A nanobody against a Bifidobacterium DUF3592 domain-containing protein

The target is a DUF3592 domain-containing protein from Bifidobacterium, possibly just one domain of it: MFGASRRRTAACWGTIVRNGRLGGSGTISVTVEFQVNGVVFRFEEPLHMKSSAIKIGPIPVGQRWTPVMEHTDVGDAVVVCFDPANPRNAAMRDNVGGITVE

The starting binder is a nanobody of 118 residues: QVQLVESGGGLVQAGGSLRLSCAASGSISSIKYMGWYRQAPGKQRDFLAVIAKRGRTNYADSVKGRFTISRDNAKNTAYLQMNSLKVEDTAVYYCAAQLNPYTANFYWGQGTQVTVSS

A model of the two together, with the target as the first chain:
């Protein structure tokens, strides 16, 4: 893991093939599939989350946690950064910031 | 079987613009994603942009703000509008298509040369 992100010098698009869910309602992780030179790779990545206020008019009444990434549904295309020497070392480019659910 | 044919490449002065087209034909009942890559001599093939059937896009950081991908679903054609071209954009540009989001069914065009002169 240490220094692994610096080796991810290549990029491609990948596809979300599965959601991980909390209690069957909110998506907290995704499984991504991508291809390098005809070989399919797959990884699961916890989604980085951000909070926003739940409001009635201008008045905040609670907090909502949503993914930092805009599109996390099965079938969505995402940008995958990967190590061309070891494509198993891969991550979603836009899954950054916020916090992860552990 | 899917065939992809790129067009619109050529020679352009730095600062200029080009629009690439990629027409898909064959067994193309539904193309989910279309996108563009490029490859300069001696370099690896670089991802540029992808567009979903419903219009969602993603771009490589190197081309954000200068390149715009679009598609015409009725024609199964994707476009890459390239503005503010630089000498470093010189490459062969490849179209790619994916019919099924759950598989590695990627189809590639033969490429079109873009050359940017100073």
């Amino acid at each position: 893991m240490f220094g692994a992100s610096r080796r991810r010098t290549a990029a491609c698009w990948g596809t979300i093939v599965r959601n991980g869910r909390l209690g069957g309602s909110g998506t907290i992780s995704v499984t991504v599939e991508f291809q390098v030179n005809g070989v399919v790779f797959r990884f699961e990545e916890p989604l980085h989350m951000k909070s926003s206020a739940i409001k009635i008019g201008p008045i905040p009444v609670g907090q909502r946690w949503t993914p930092v990434m805009e599109h996390t549904d099965v079938g969505d295309a995402v940008v995958v950064c990967f190590d061309p020497a070891n494509p198993r070392n891969a991550a979603m480019r836009d899954n950054v910031g916020g916090i992860t659910v552990e | 079987q899917v065939q992809l044919v790129e067009s619109g490449g050529g020679l352009v002065q730095a600062g200029g613009s080009l629009r690439l087209s990629c027409a898909a034909s064959g067994s193309i009942s539904s193309i989910k994603y279309m996108g563009w890559y490029r490859q300069a001599p001696g370099k690896q093939r670089d991802f540029l942009a992808v567009i979903a059937k419903r219009g969602r896009t993603n771009y490589a950081d190197s081309v954000k703000g200068r390149f715009t991908i679009s598609r015409d679903n009725a024609k199964n054609t994707a476009y890459l509008q390239m503005n503010s071209l630089k000498v470093e954009d010189t490459a062969v540009y490849y179209c790619a298509a994916q019919l099924n989001p759950y598989t590695a069914n990627f189809y590639w065009g033969q490429g079109t040369q873009v050359t940017v002169s100073s």

Residues are numbered sequentially along each chain, without an antibody numbering scheme. The site lies mostly on the target's strands, around Trp13, Thr15, Glu33 to Gln35 and Gly75 to Val79, with His71, Val74 and Arg93 in loops. The nanobody meets it with its framework and its three variable loops, CDR1 to CDR3. All structures and binding effects here are computed rather than measured, and may be mistaken. Each trial alters the binder and is compared with the baseline, the best design up to that point.

Trial 1 puts tryptophan in place of Tyr102 in CDR3, and predicted binding is about the same. The tyrosine rests against target Val74, whereas the tryptophan lies against target Val17. One hydrophobic contact seems to stand in for another, and the baseline keeps tyrosine.

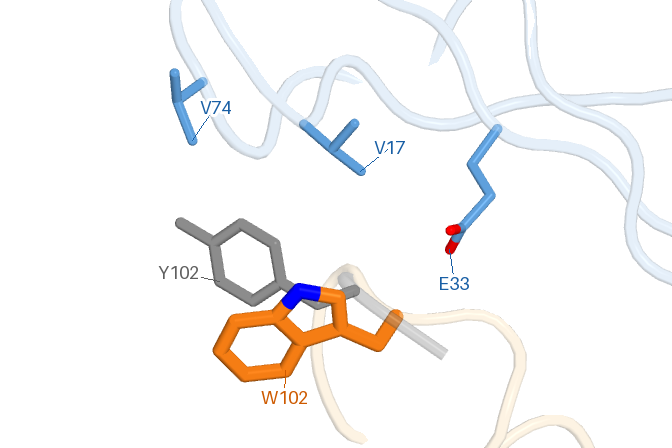
Tryptophan in place of Tyr102 near target Val17, Glu33 and Val74, with the old side chain gray, the new one orange and target residues blue. Dashes in these pictures mark polar contacts in a single prediction; only those that persist from model to model count as bonds in the text.

In trial 2, serines in place of Gln98 and Ala104, both in CDR3, are predicted to weaken binding greatly. Gln98 hydrogen bonds to target Trp13, while Ala104 touches target Gln35 and bonds to it through the backbone. The variant cannot be placed reliably on the target. Serine may be too short at 98, but the two effects cannot be separated.

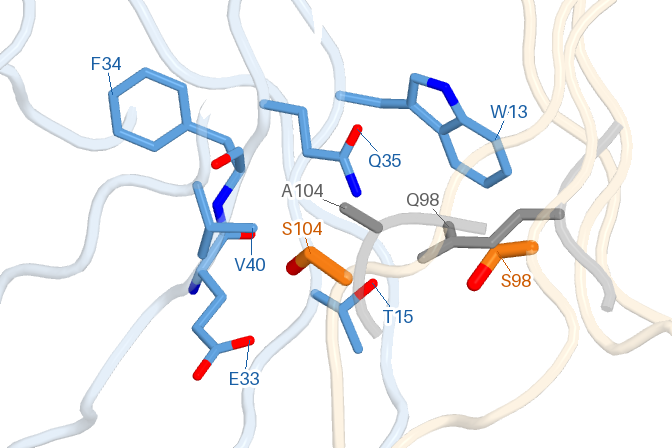
Serines in place of Gln98 and Ala104, with target Trp13, Thr15 and Gln35.

Trial 3 combines aspartate in place of Asn58 in CDR2 with phenylalanine in place of Gln98, and is expected to reduce affinity sharply. Again no dependable pose emerges. Aspartate would bring a charge beside hydrophobic target Val79, and phenylalanine cannot reproduce the glutamine's hydrogen bond, so either could be responsible.

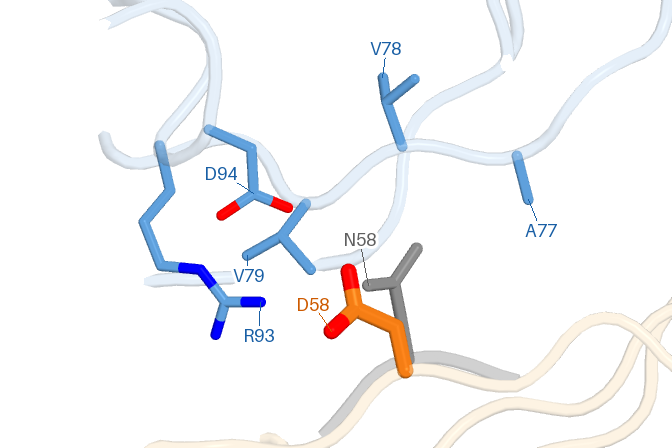
Aspartate in place of Asn58, laid onto the earlier pose near target Ala77, Val79 and Asp94.

Valine in place of Phe106 in CDR3, in trial 4, is predicted to diminish binding severely. The phenylalanine lies against target Trp13, and with valine the binder's placement becomes uncertain. A short, branched side chain probably cannot reach the tryptophan.

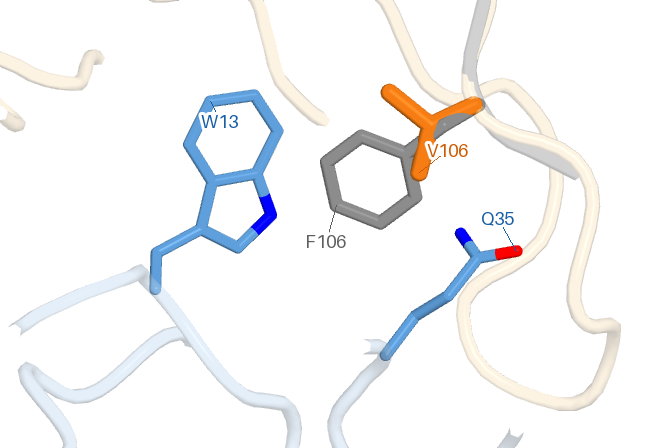
Valine in place of Phe106, laid onto the earlier pose near target Trp13 and Gln35.

Trial 5 places leucine at CDR2's Arg56 and is predicted to weaken binding greatly. The arginine leans on and hydrogen bonds to target His71, and forms a salt bridge with target Asp76. Leucine offers neither charge nor hydrogen-bonding groups, which may explain why no convincing complex results. The starting design remains the baseline.

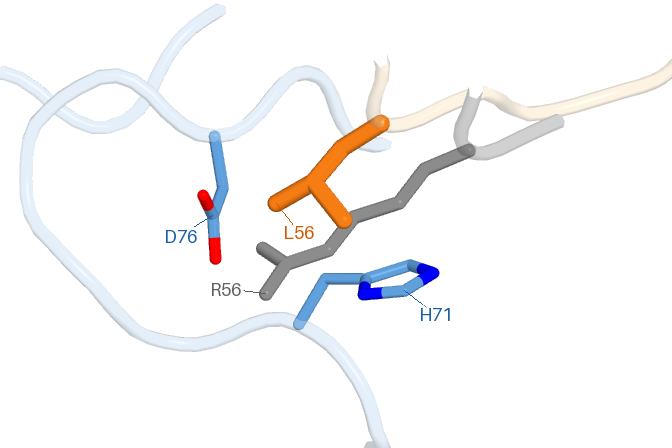
Leucine in place of Arg56, with target His71 and Asp76.

With asparagine in place of Thr103 in CDR3, trial 6 is expected to enhance affinity greatly. The threonine only grazes target Glu33, and the asparagine has no consistent partner, although binder Tyr33 now reaches target Thr15. These contacts hardly explain so large an effect, and a change in the loop's preferred shape is only a guess. Asn103 joins the baseline.

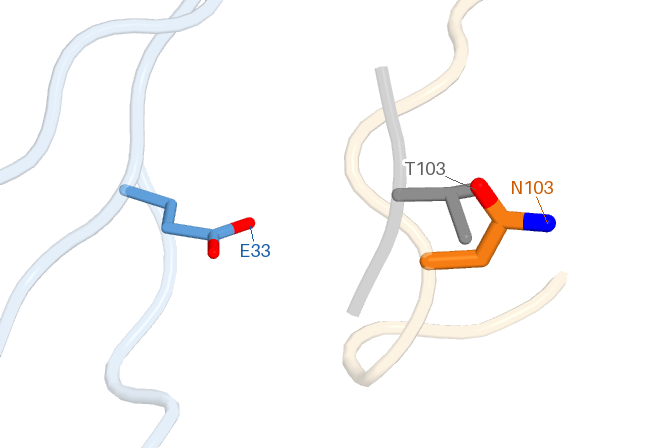
Asparagine in place of Thr103, with target Glu33.

Trial 7, tyrosine in place of Phe106, is predicted to strengthen binding. The ring still meets target Trp13 and now touches target Gln35, and the residue adds hydrogen bonding to Trp13, including its backbone. Binder Ala104 gains contact with target Glu33 and Phe34, while binder Pro101 loses its packing against target Thr15. The added hydroxyl appears to find polar partners at little cost to the ring's fit. Tyr106 is carried forward.

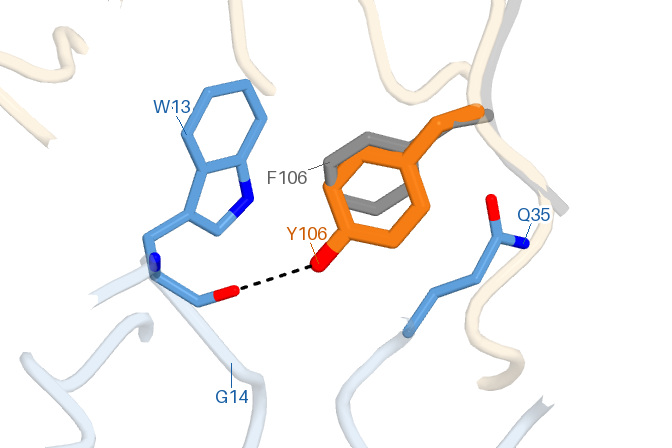
Tyrosine in place of Phe106, with target Trp13, Gly14 and Gln35.

In trial 8, glycine in place of Ala104 is predicted to diminish binding sharply. The alanine nestles against target Phe34 and Val40, with backbone hydrogen bonds to target Glu33 and Gln35. Glycine keeps only the bond to Gln35, and binder Pro101 loses its hold on target Thr15 and Gly75. The methyl group probably both fills a small hydrophobic space and steadies the loop.

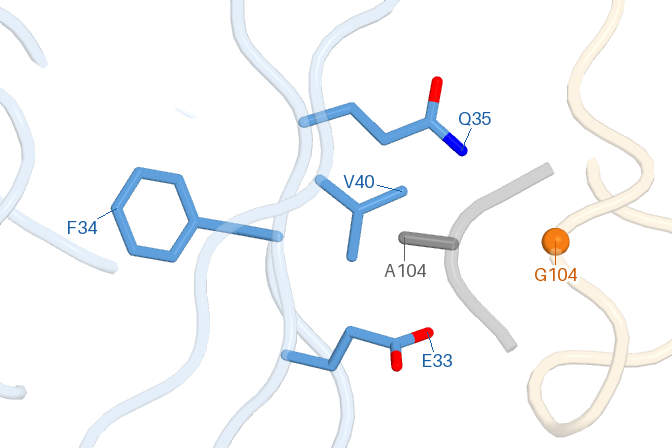
Glycine in place of Ala104, with target Glu33, Phe34, Gln35 and Val40.

Trial 9 pairs aspartate in place of Gln98 with phenylalanine in place of Tyr106, and is expected to reduce affinity greatly. Both original residues hydrogen bond to target Trp13, and the variant has no trustworthy pose. Since it differs from the trial 6 design only at 98, the shorter, charged aspartate is the likely cause of that uncertainty.

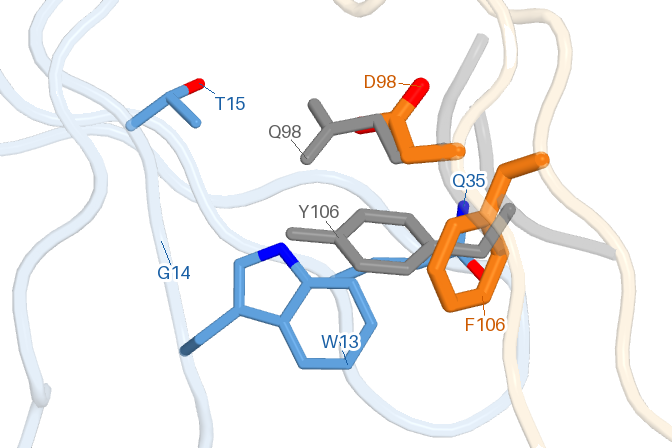
Aspartate in place of Gln98 and phenylalanine in place of Tyr106, laid onto the earlier pose near target Trp13, Thr15 and Gln35.

Serine in place of Tyr102, in trial 10, is predicted to weaken binding greatly. The tyrosine covers target Val74 and Gly75, whereas serine merely brushes target Val17 and Glu33. Binder Pro101 also loses its backbone bond to target Thr15. Taken with trial 1, this suggests that a large ring here helps seat CDR3.

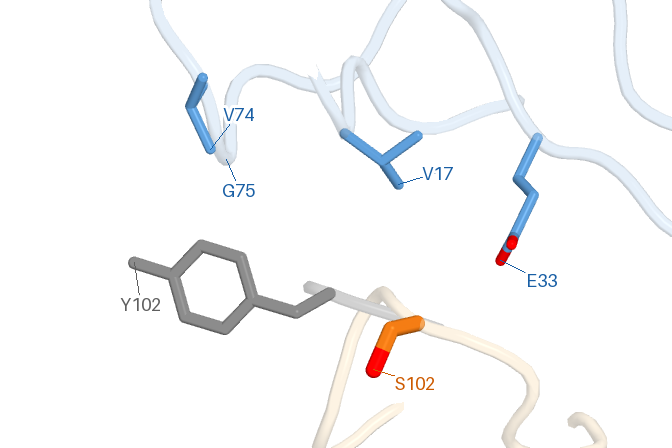
Serine in place of Tyr102, with target Val17, Glu33, Val74 and Gly75.

Trial 11 introduces leucine in place of Asn58 and glutamine in place of Tyr106, and is predicted to boost binding. Where asparagine meets only target Val79, leucine spreads across target Ala77, Val78 and Val79, a nonpolar patch that should suit it. Glutamine gives up the tyrosine's hydrogen bonds but still lies against target Trp13, and binder Gln98 gains a bond to target Thr15. Neither substitution can be credited alone, and both enter the baseline.

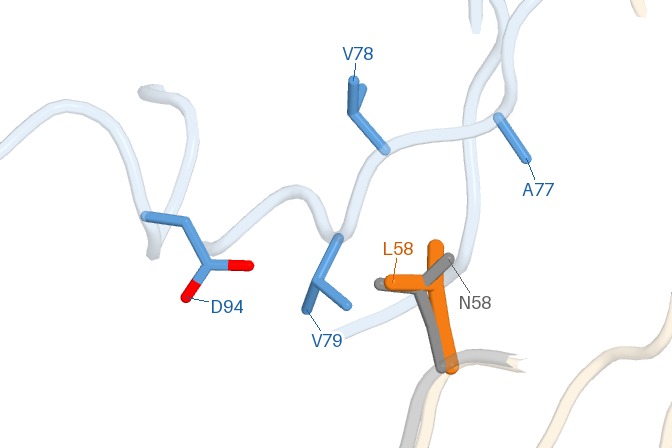
Leucine in place of Asn58, with target Ala77, Val78 and Val79.

For trial 12, isoleucine in place of Ala96 at the base of CDR3 is expected to reduce affinity sharply. Both side chains touch target Trp13, but with isoleucine, binder Tyr33 and Pro101 lose contacts with target Thr15, and binder Phe47 leaves target Ala11. The extra bulk probably crowds the tryptophan and shifts the surrounding interface.

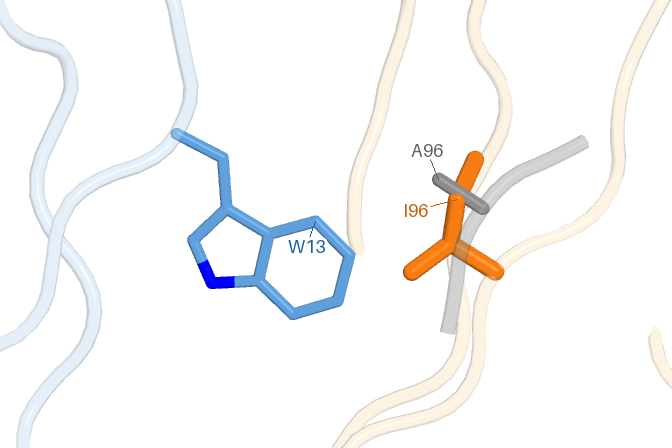
Isoleucine in place of Ala96, with target Trp13.

Trial 13 restores threonine in place of Asn103, leaving expected affinity essentially unchanged. Threonine again skims target Glu33, and binder Gln106 loses contact with target Trp13. The predicted benefit in trial 6 may therefore depend on the rest of the sequence. Asn103 stays.

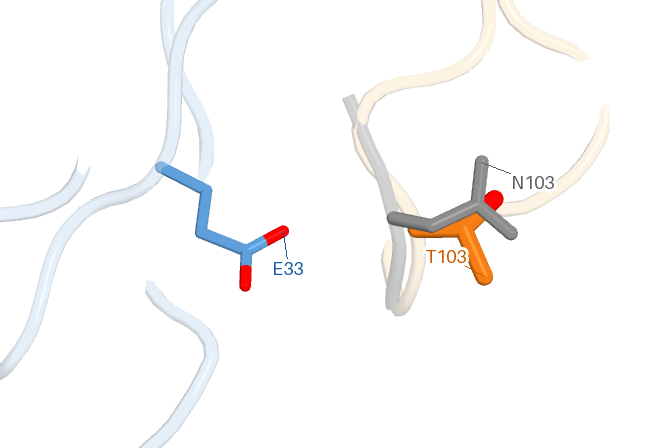
Threonine in place of Asn103, with target Glu33.

Trial 14 sets alanine in place of Tyr33 in CDR1 and glutamine in place of Ala104, and is predicted to diminish binding severely. The tyrosine spans target Trp13, Thr15 and Ala77 and hydrogen bonds to the backbone of target Gly75 and Ala77, while alanine reaches only Trp13. Gln104 forfeits the fit against target Glu33, Phe34 and Val40, and only grazes target Gln35. A gap at one position and crowding at the other could both contribute.

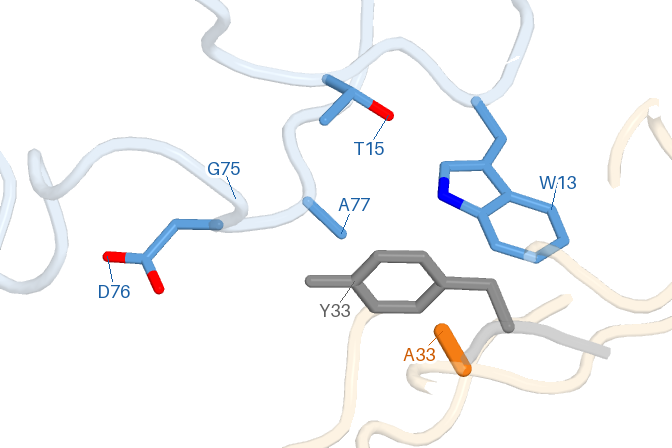
Alanine in place of Tyr33, with target Trp13, Thr15, Gly75 and Ala77.

In trial 15, leucine in place of Gln98 and serine in place of Asn105, both in CDR3, are predicted to weaken binding greatly. No reliable arrangement is found for the complex. Gln98 hydrogen bonds to target Trp13 and Thr15, whereas Asn105 has only glancing contact with target Gln35 and Val40. Losing the glutamine's amide is the likelier cause, though it is not tested alone.

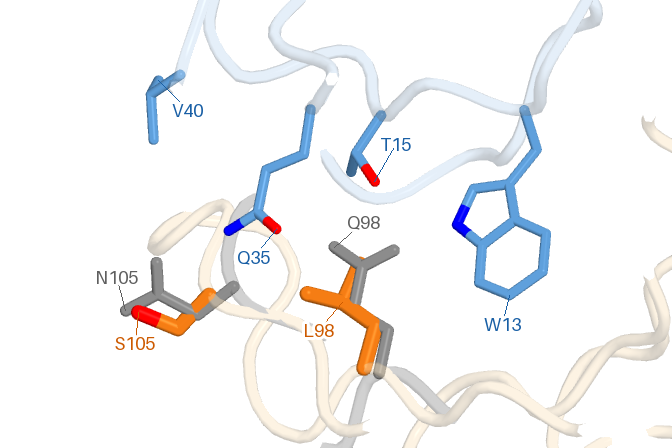
Leucine in place of Gln98 and serine in place of Asn105, with target Trp13, Thr15, Gln35 and Val40.

Phenylalanine in place of Leu58, in trial 16, is expected to reduce affinity. The ring keeps contact with target Ala77 and Val79 but loses Val78, suggesting that leucine follows this surface better. Binder Arg56 regains its hydrogen bond to target His71 and salt bridge with target Asp76, apparently without making up the difference.

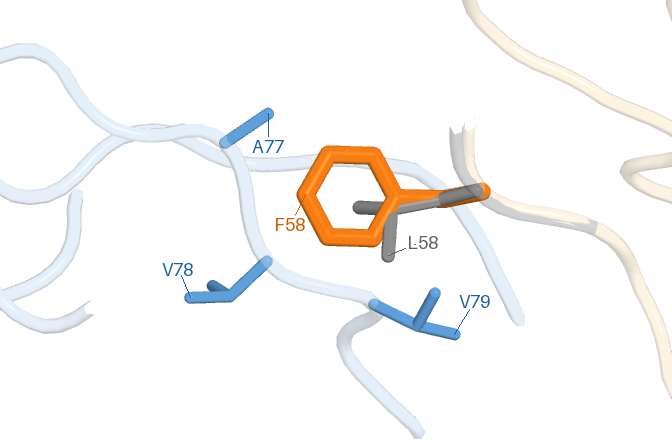
Phenylalanine in place of Leu58, with target Ala77, Val78 and Val79.

Trial 17 tries methionine in place of Val50 in CDR2, with little change in predicted binding. Both residues lie against target Trp13, though binder Phe47 loses contact with target Val79. The flexible methionine seems to be accommodated, and the baseline keeps valine.

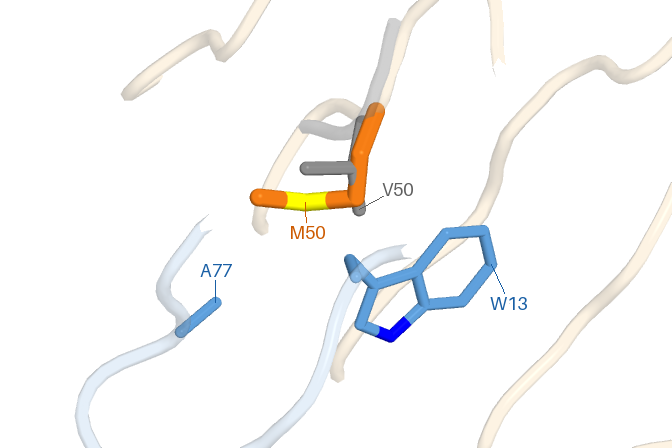
Methionine in place of Val50, with target Trp13 and Ala77.

With phenylalanine in place of Tyr102, trial 18 leaves expected affinity about where it is. The ring retains contact with target Val74 and also meets target Val17, so the hydroxyl appears dispensable. The baseline is unchanged.

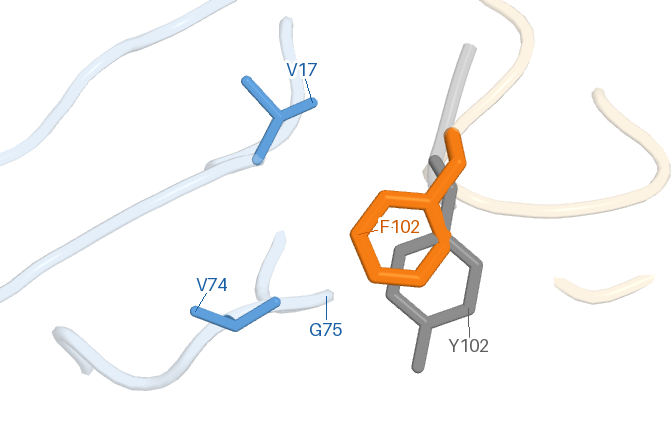
Phenylalanine in place of Tyr102, with target Val17, Val74 and Gly75.

In trial 19, lysine in place of Tyr33 is predicted to weaken binding. Lysine still touches target Trp13 and Ala77, bonds to the backbone of target Gly75, and now reaches target Asp76. However, the contact with target Thr15 and the bond to Ala77 disappear, and binder Pro101 loses its grip on Thr15 and Gly75. A flexible chain seems only a partial substitute for a broad ring with a hydroxyl.

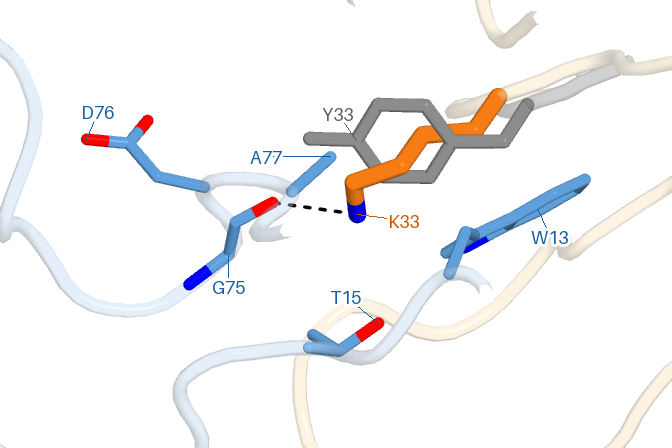
Lysine in place of Tyr33, with target Trp13, Thr15, Gly75, Asp76 and Ala77.

The best design overall comes from trial 11, with leucine in place of Asn58, asparagine in place of Thr103 and glutamine in place of Phe106. Its interface is modelled with confidence, and it is predicted to bind far more strongly than the starting design: QVQLVESGGGLVQAGGSLRLSCAASGSISSIKYMGWYRQAPGKQRDFLAVIAKRGRTLYADSVKGRFTISRDNAKNTAYLQMNSLKVEDTAVYYCAAQLNPYNANQYWGQGTQVTVSS

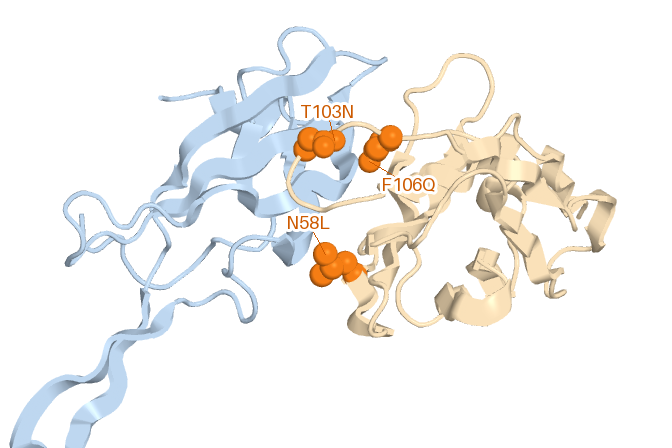
The final complex, with the target pale blue, the binder pale orange and the side chains that differ from the start as orange spheres.

The predictions favor a binder that closely surrounds target Trp13, here with Tyr33, framework Tyr37 and Phe47, Val50, Ala96, Gln98 and Gln106. They prefer tyrosine at 33, reaching the target's backbone, and small alanine at 96, while 50 accepts valine or methionine. Position 106 seems to need reach: tyrosine improves on phenylalanine, glutamine serves alongside Leu58, and valine fares poorly. Gln98 looks worth keeping, since every variant lacking it loses a reliable pose, although each carries a second substitution.

Around that core, the predictions favor leucine over phenylalanine at 58, against target Ala77 to Val79, and arginine over leucine at 56, even though the final design lacks its salt bridge. Position 102 suits an aromatic ring near target Val17 and Val74, and 104 suits alanine against target Phe34 and Val40. Asparagine at 103 helps in only one of the two backgrounds tested. The changes to avoid are added bulk at 96, lysine at 33, serine at 102 and glycine at 104, all of which cost the backbone hydrogen bond between binder Pro101 and target Thr15 and are predicted to weaken binding.